The target is the Holliday junction resolvase RecU, from unclassified Caudoviricetes.

Target sequence: MYTGKKFEEDFRKCAEANNLNIIRLQDGMGGYAGVNNICDFILYVKPHQLLLELKAHKGKSLPLNCITENQYKGLLEKSKFDGVIAGILINFYEYDKVYFVPIQQVATLKQSAYKSINIDYCDIVGIEIVANKKRTRYVYNISTFICDLECSPYVK

Starting minibinder sequence: QREEEYEFYKALLRAALRKIRRRARARGDSSPESFRKELEYLAETFFKYFKPIRRFFSSPEDILFFLLQ

In silico complex, binder last:
């Protein structure tokens, strides 16, 4: 069964294989004050800091409650800084479709009273990461994703 | 401001249009009928799920008209 930890491992390996500056934020230790990380990865692609939360999902619609309030608020707040691009990477693994959805477009759904992020929504407002499945794991075309993001309306 | 919002939504539509064209080229598909159907689906999907666009477009057909320009 494909899992969120497998998604994270596959993505990290692809980023490292491409010599990208990726930092995995540690789970579970949120400091002695109980502060939890707002996302899984920081990916630096000059001049942008990408803040990435990864979700692997069975089906076509990711429930919004899969994104914790801490993750949502934290990503949204950080996205206000120049050069910061924050959002959710969603692997719809039954369909081999992977999308980056900027956190602002998640906010749009919440404000519109939707309760989930549909795969078709991701395809129109998000940036696809081309994924090739090798048996039970994925290899991602991260360089194309970066180019598409840099040419997108989300980057000035 | 409303003008900046409209320009941003138009940019999103243009980006989605570029994606459709790139996918069609990758498939070797130059069919006008296939292209039209993809634009209709794009327009319907935007209108359905991206509700802020309704401030500037009254129907999926209005979005489609924009995309066909």
């Amino acid at each position: 069964m494909y899992t969120g930890k497998k998604f994270e491992e596959d993505f990290r390996k692809c980023a490292e294989a491409n010599n990208l500056n990726i930092i995995r934020l540690q789970d579970g230790m949120g400091g002695y004050a109980g502060v939890n990380n707002i996302c899984d990865f920081i990916l630096y692609v000059k001049p942008h800091q990408l803040l990435l939360e990864l979700k692997a999902h069975k089906g076509k619609s990711l429930p919004l409650n899969c994104i914790t309030e801490n993750q949502y608020k934290g990503l949204l707040e950080k996205s206000k800084f120049d050069g910061v691009i924050a959002g959710i990477l969603i692997n719809f693994y039954e369909y081999d479709k992977v999308y980056f959805v900027p956190i602002q477009q998640v906010a749009t759904l919440k404000q519109s009273a939707y309760k989930s992020i549909n795969i078709d929504y991701c395809d129109i407002v998000g940036i696809e990461i081309v994924a090739n499945k090798k048996r039970t794991r994925y290899v991602y075309n991260i360089s194309t994703f970066i180019c598409d993001l840099e040419c997108s309306p989300y980057v000035k | 401001q409303r003008e900046e919002e409209y320009e941003f939504y138009k940019a999103l539509l243009r980006a989605a249009l570029r994606k459709i064209r790139r996918r069609a080229r990758a498939r070797g598909d130059s069919s006008p009928e296939s292209f039209r159907k993809e634009l209709e689906y794009l327009a319907e999907t935007f209108f359905k799920y991206f509700k802020p666009i309704r401030r500037f477009f009254s129907s999926p057909e209005d979005i489609l008209f924009f995309l066909l320009q």

All structures and binding outcomes here are computed predictions, and none has been measured.

## Trial 1: L12E

Leu12, in the binder's first helix, lay against the target's Pro153 and Tyr154. With L12E, predicted affinity fell sharply. The binder could no longer be placed reliably, probably because a carboxylate is costly to bury against those rings.

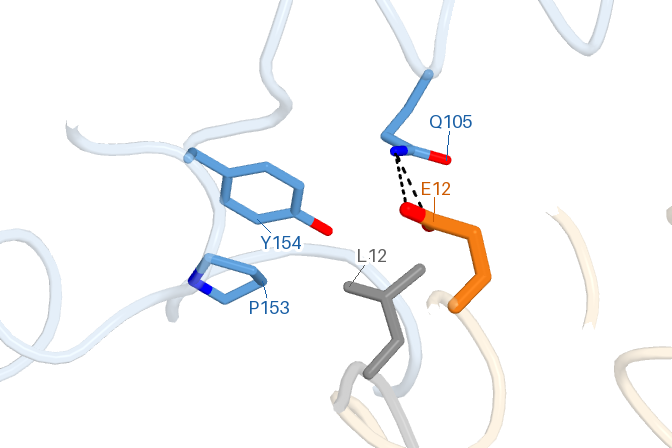
L12E near target Gln105, Pro153 and Tyr154, with the old side chain gray, the new one orange and target residues blue. Here and below, any dashes link polar atoms that lie close in one sampled model; the text counts only contacts that most of the models share.

## Trial 2: Y49F

Tyr49, in the binder's second helix, rested on target Tyr114, Asn118 and Tyr121. Y49F made for a worse predicted binder. Phenylalanine kept both tyrosines but lost Asn118, suggesting that the hydroxyl helped fill this partly polar site.

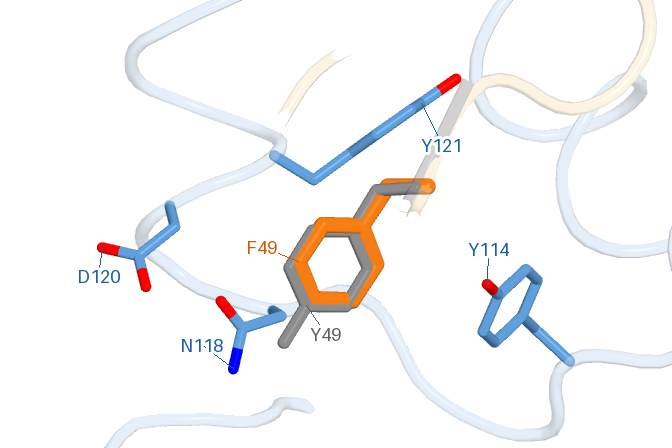
Y49F with target Tyr114, Asn118, Asp120 and Tyr121.

## Trial 3: A15M

Ala15, in the binder's first helix, touched only target Pro153. Once A15M was made, modelled recognition improved. Methionine kept Pro153 and reached Val125 and Ile127, apparently filling hydrophobic space beyond alanine's reach. Binder Tyr41 also settled against target Asp120. The edit entered the baseline.

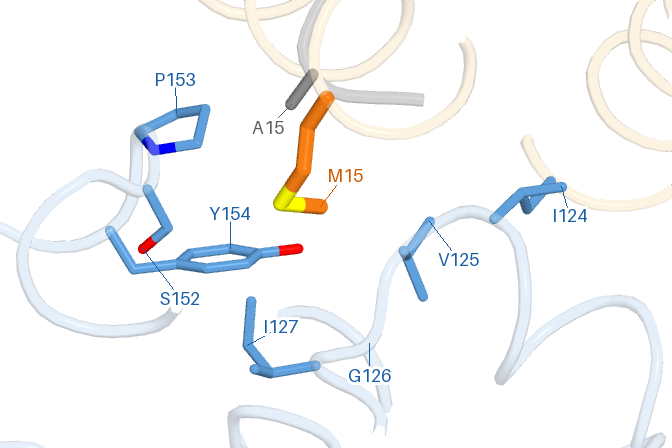
A15M among target Val125, Ile127, Pro153 and their neighbours.

## Trial 4: K51L

Lys51, in the binder's third helix, lay across target Ser112 and Tyr114. With K51L, predicted affinity stayed about where it was. Leucine retained only Ser112, so neither the charge nor the Tyr114 contact seemed to matter much. The baseline kept lysine.

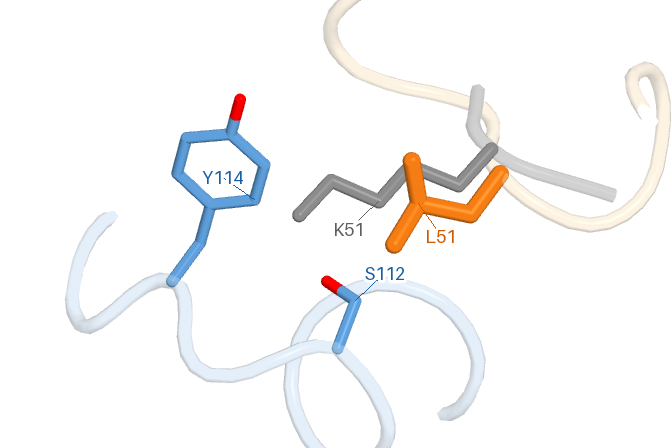
K51L beside target Ser112 and Tyr114.

## Trial 5: Y41F

Tyr41, in the binder's second helix, leaned on target Asp120 and hydrogen-bonded to it. Y41F made for a better predicted binder and was carried forward. The ring stayed against Asp120 without the bond, which perhaps had not repaid the cost of stripping water from both partners.

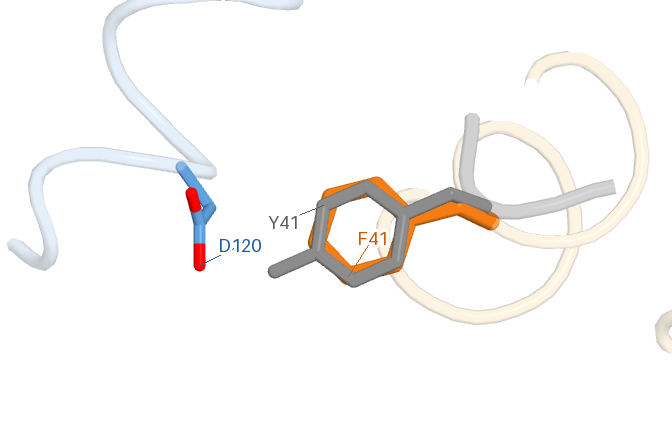
Y41F against target Asp120.

## Trial 6: L12Y, L42S and F46M

Binder Leu12 contacted target Pro153 and Tyr154, while Leu42 and Phe46 in the second helix covered target Ile124. When L12Y, L42S and F46M were made, modelled recognition deteriorated badly. No reliable pose emerged. Crowding at 12 or a polar group beside Ile124 could be responsible, but the edits cannot be separated.

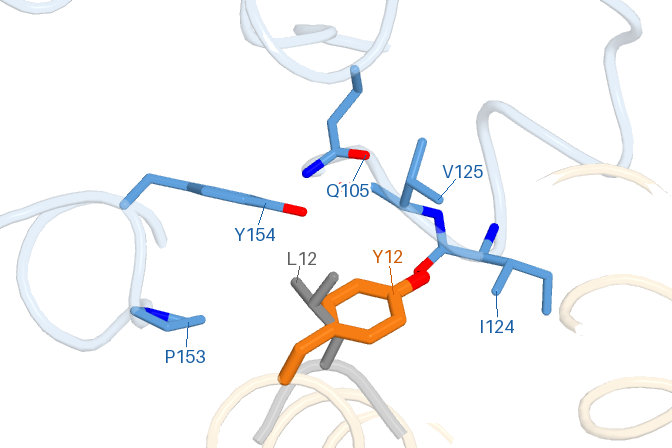
L12Y near target Ile124, Val125, Pro153 and Tyr154.

## Trial 7: K51P

Binder Lys51 still spanned target Ser112 and Tyr114. With K51P, predicted affinity fell, and the edit was dropped. Proline kept only Ser112, as leucine had without penalty, so the likelier cause was backbone strain from placing it directly before binder Pro52.

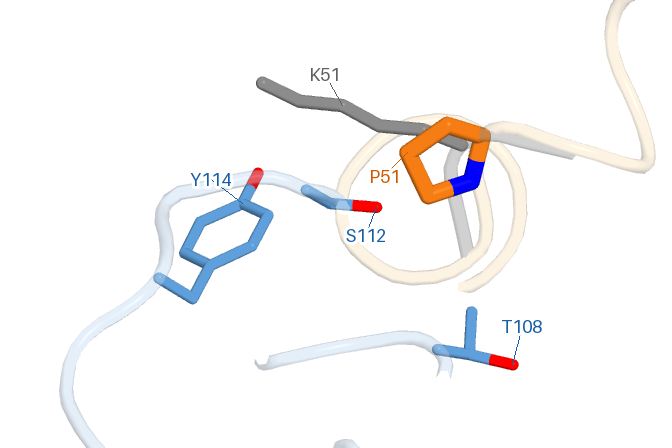
K51P near target Thr108, Ser112 and Tyr114.

## Trial 8: F8Q, A16G and Y49W

In the baseline, binder Phe8 met target Pro153 and Tyr154, Ala16 met Ile124, and Tyr49 met Leu109, Tyr114, Asn118 and Tyr121. F8Q, A16G and Y49W made for a much worse predicted binder.

Gln8 and Gly16 had no lasting contacts, and Trp49 lost Leu109. Binder Met15 also left target Ile127, and binder Arg23 lost its salt bridge to Glu128. This suggests that the first helix had loosened, though no single edit can be blamed.

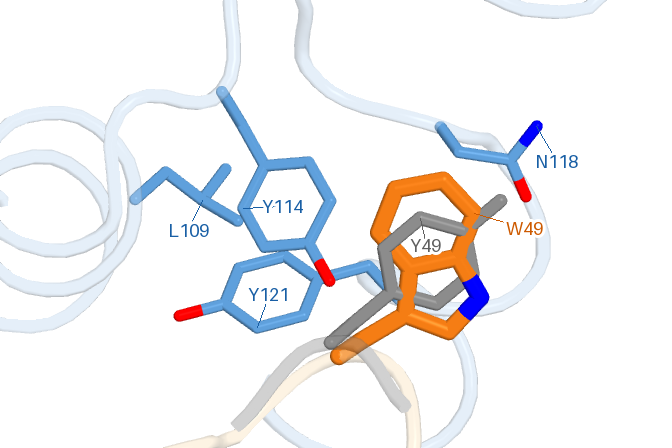
Y49W among target Leu109, Tyr114, Asn118 and Tyr121.

## Trial 9: Q1G, K19G and F41H

Binder Gln1 had no regular partner, Lys19 in the first helix hydrogen-bonded to the target backbone at Asp123 and Gly126, and Phe41 lay on Asp120. With Q1G, K19G and F41H in place, modelled recognition deteriorated severely.

Neither glycine engaged the target, and His41 only grazed Asp120. Losing an amine suited to backbone carbonyls plausibly contributed, as might putting glycine in a helix.

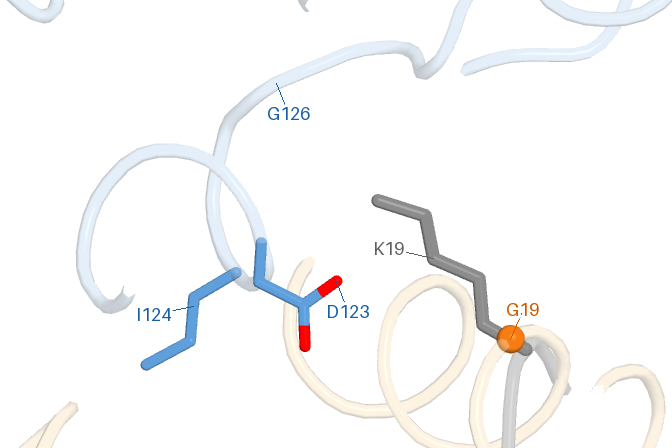
K19G beside target Asp123, Ile124 and Gly126.

## Trial 10: K19Y, F41H and F46Q

Binder Lys19 bonded to the target backbone, Phe41 contacted Asp120, and Phe46 contacted Ile124. With K19Y, F41H and F46Q, predicted affinity dropped steeply. The pose was too uncertain to interpret. Like the previous trial, this one removed Lys19 and introduced His41, so either remained suspect, along with a polar amide beside Ile124.

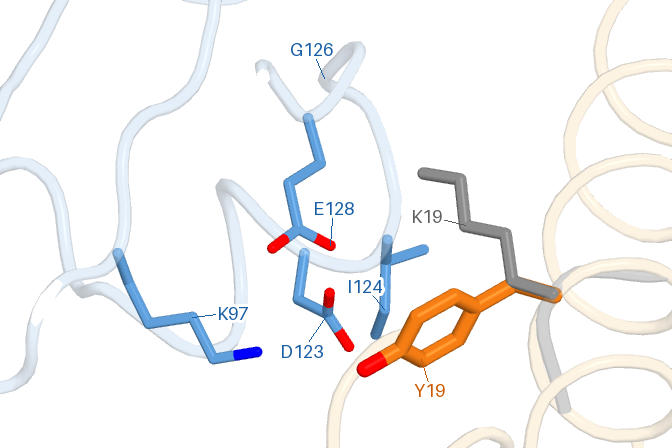
K19Y, laid onto the earlier design's pose, near target Asp123, Gly126 and Glu128.

## Trial 11: T45I and K48R

In the binder's second helix, Thr45 sat on target Asp120 and Ile124, and Lys48 made a backbone hydrogen bond with target Tyr114. T45I and K48R made for a worse predicted binder. Both new residues kept those contacts, although binder Ala16 lost Ile124. The contacts do little to explain the decline.

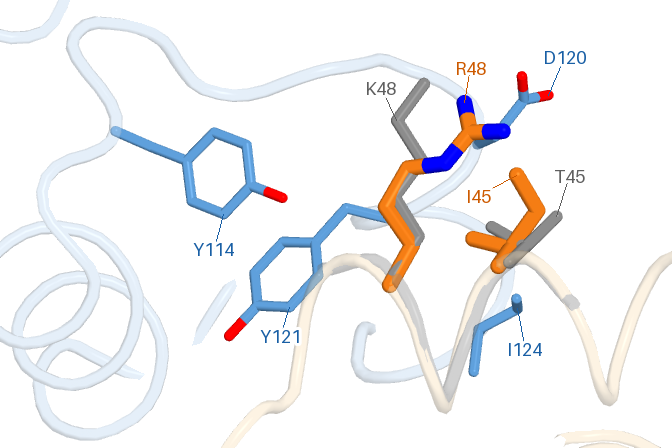
T45I and K48R with target Tyr114, Asp120, Tyr121 and Ile124.

## Trial 12: L12N, Y49H and F50Y

Binder Leu12 lay on target Pro153 and Tyr154, Tyr49 filled its site around Tyr114 and Tyr121, and Phe50, in the following loop, touched Thr108 and Tyr121. After L12N, Y49H and F50Y, modelled recognition deteriorated greatly.

New hydrogen bonds joined Asn12 to target Tyr154, Tyr50 to Gln105, and Lys19 to the Ile124 backbone. However, Asn12 gave up leucine's packing, His49 lost Leu109 and Tyr114, and Ala16 lost Ile124. The polar gains apparently could not replace the nonpolar burial.

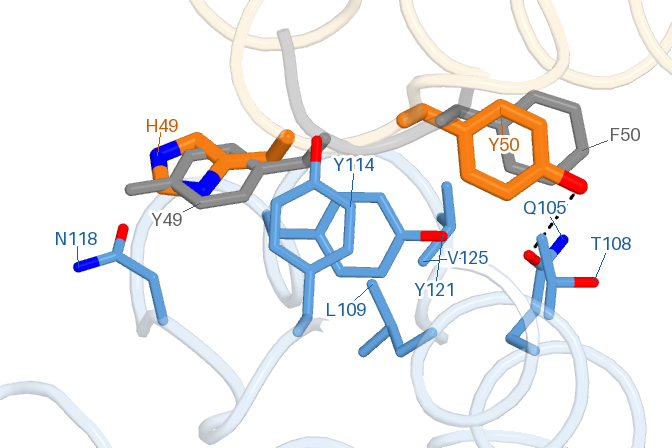
Y49H and F50Y among target Gln105, Thr108, Tyr114, Asn118 and Tyr121.

## Trial 13: L12M and F46A

Binder Leu12 again rested on target Pro153 and Tyr154, and Phe46 on Ile124. With L12M and F46A, predicted affinity rose, and both joined the baseline.

Met12 lay against target Val125 instead, while Ala46 still reached Ile124. Binder Phe50 gained Gln105, and Met15 left Pro153. A flexible chain at 12 or less bulk at 46 may have let the helices seat better.

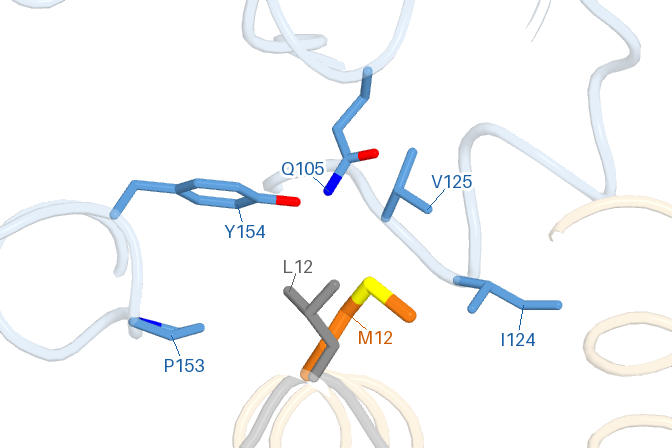
L12M near target Ile124, Val125, Pro153 and Tyr154.

## Trial 14: Y6E, L42A and F50L

Binder Tyr6, in the first helix, had no steady target partner, Leu42 contacted Ile124, and Phe50 now touched Gln105, Thr108, Tyr121 and Val125. Y6E, L42A and F50L made for a better predicted binder, and all three were kept.

Glu6 stayed clear of the target, Ala42 only brushed Ile124, Ala46 lost it, and Leu50 retained just Tyr121 and Val125. Smaller side chains may have eased the fit, but these contacts neither explain the gain nor single out an edit.

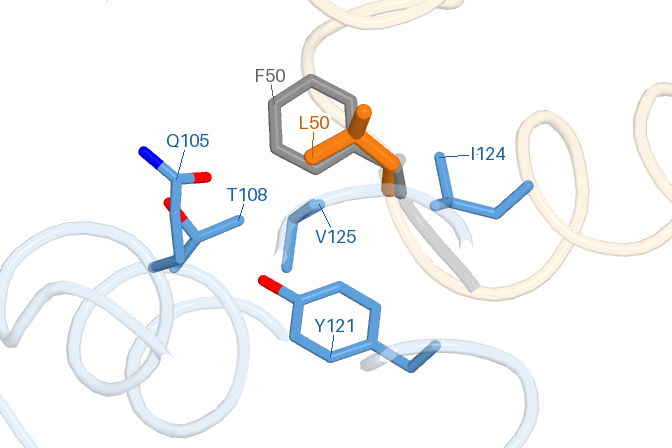
F50L near target Gln105, Thr108, Tyr121 and Val125.

## Trial 15: R18P, R22S and Y49I

In the binder's first helix, Arg18 grazed target Cys151 and Arg22 formed a salt bridge with Asp148, while Tyr49 in the second now lay on Tyr114 and Tyr121. When R18P, R22S and Y49I were made, modelled recognition deteriorated, so the baseline stood.

Ile49 kept both tyrosines, but Pro18 and Ser22 had no lasting contacts. Binder Arg23 moved away from target Lys97 and Glu128, and Thr45 left Ile124. Lost salt bridges and a helix distorted by proline are both plausible causes.

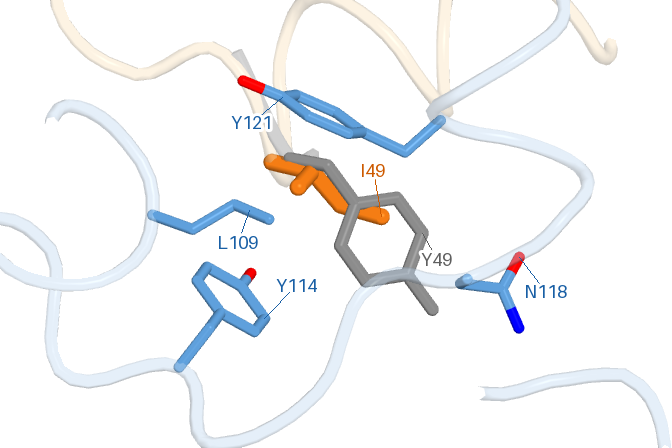
Y49I with target Leu109, Tyr114, Asn118 and Tyr121.

## Trial 16: M12L

Binder Met12 contacted target Val125. With M12L, predicted affinity was essentially unchanged, and methionine stayed. Leucine returned to target Pro153 and Tyr154, while binder Met15 lost Tyr154. Either nonpolar residue seemed to serve, hinting that F46A drove the gain in trial 13, although the surrounding sequence had since changed.

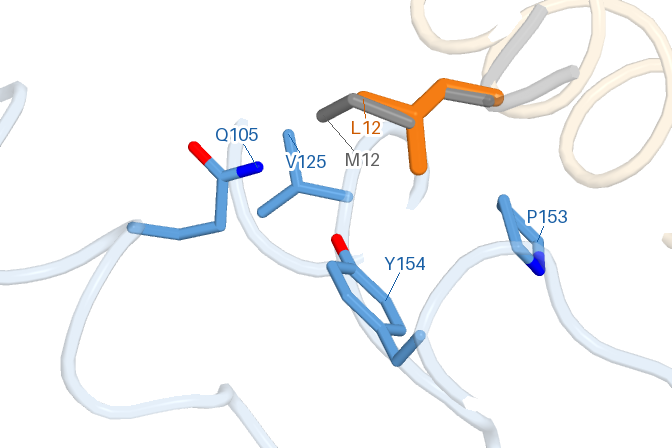
M12L near target Val125, Pro153 and Tyr154.

## What the target wants

The best design came from trial 14 and carried Y6E, L12M, A15M, Y41F, L42A, F46A and F50L. It had a confidently modelled interface and was predicted to bind far better than the start.

Final sequence: QREEEEEFYKAMLRMALRKIRRRARARGDSSPESFRKELEFAAETAFKYLKPIRRFFSSPEDILFFLLQ

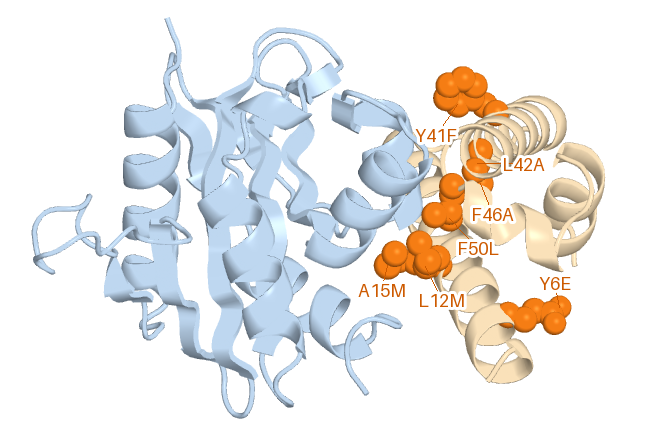
The final complex, with the target pale blue, the binder pale orange and side chains that differ from the start as orange spheres.

The predictions favor a nonpolar first-helix face against target Ile124, Val125, Ile127, Pro153 and Tyr154, built from Phe8, Ala11, methionine or leucine at 12, Met15 and Ala16. Further along, they favor keeping Lys19 for the target backbone, Arg22 for Asp148, and Arg23 for Asp123 and Glu128, though none of these three was tested alone.

In the second helix, they prefer phenylalanine to tyrosine at 41, against target Asp120, and tyrosine to phenylalanine at 49, against Tyr114 and Tyr121. They also support retaining Thr45 and Lys48. Alanine at 42 and 46 and leucine at 50 did well, but only in combination with other edits, and position 51 accepted lysine or leucine.

The clearest things to avoid are glutamate at 12 and proline at 51. Combinations that put glycine or proline into the first helix, or traded nonpolar packing for polar groups, were also predicted to bind worse, even when they added hydrogen bonds.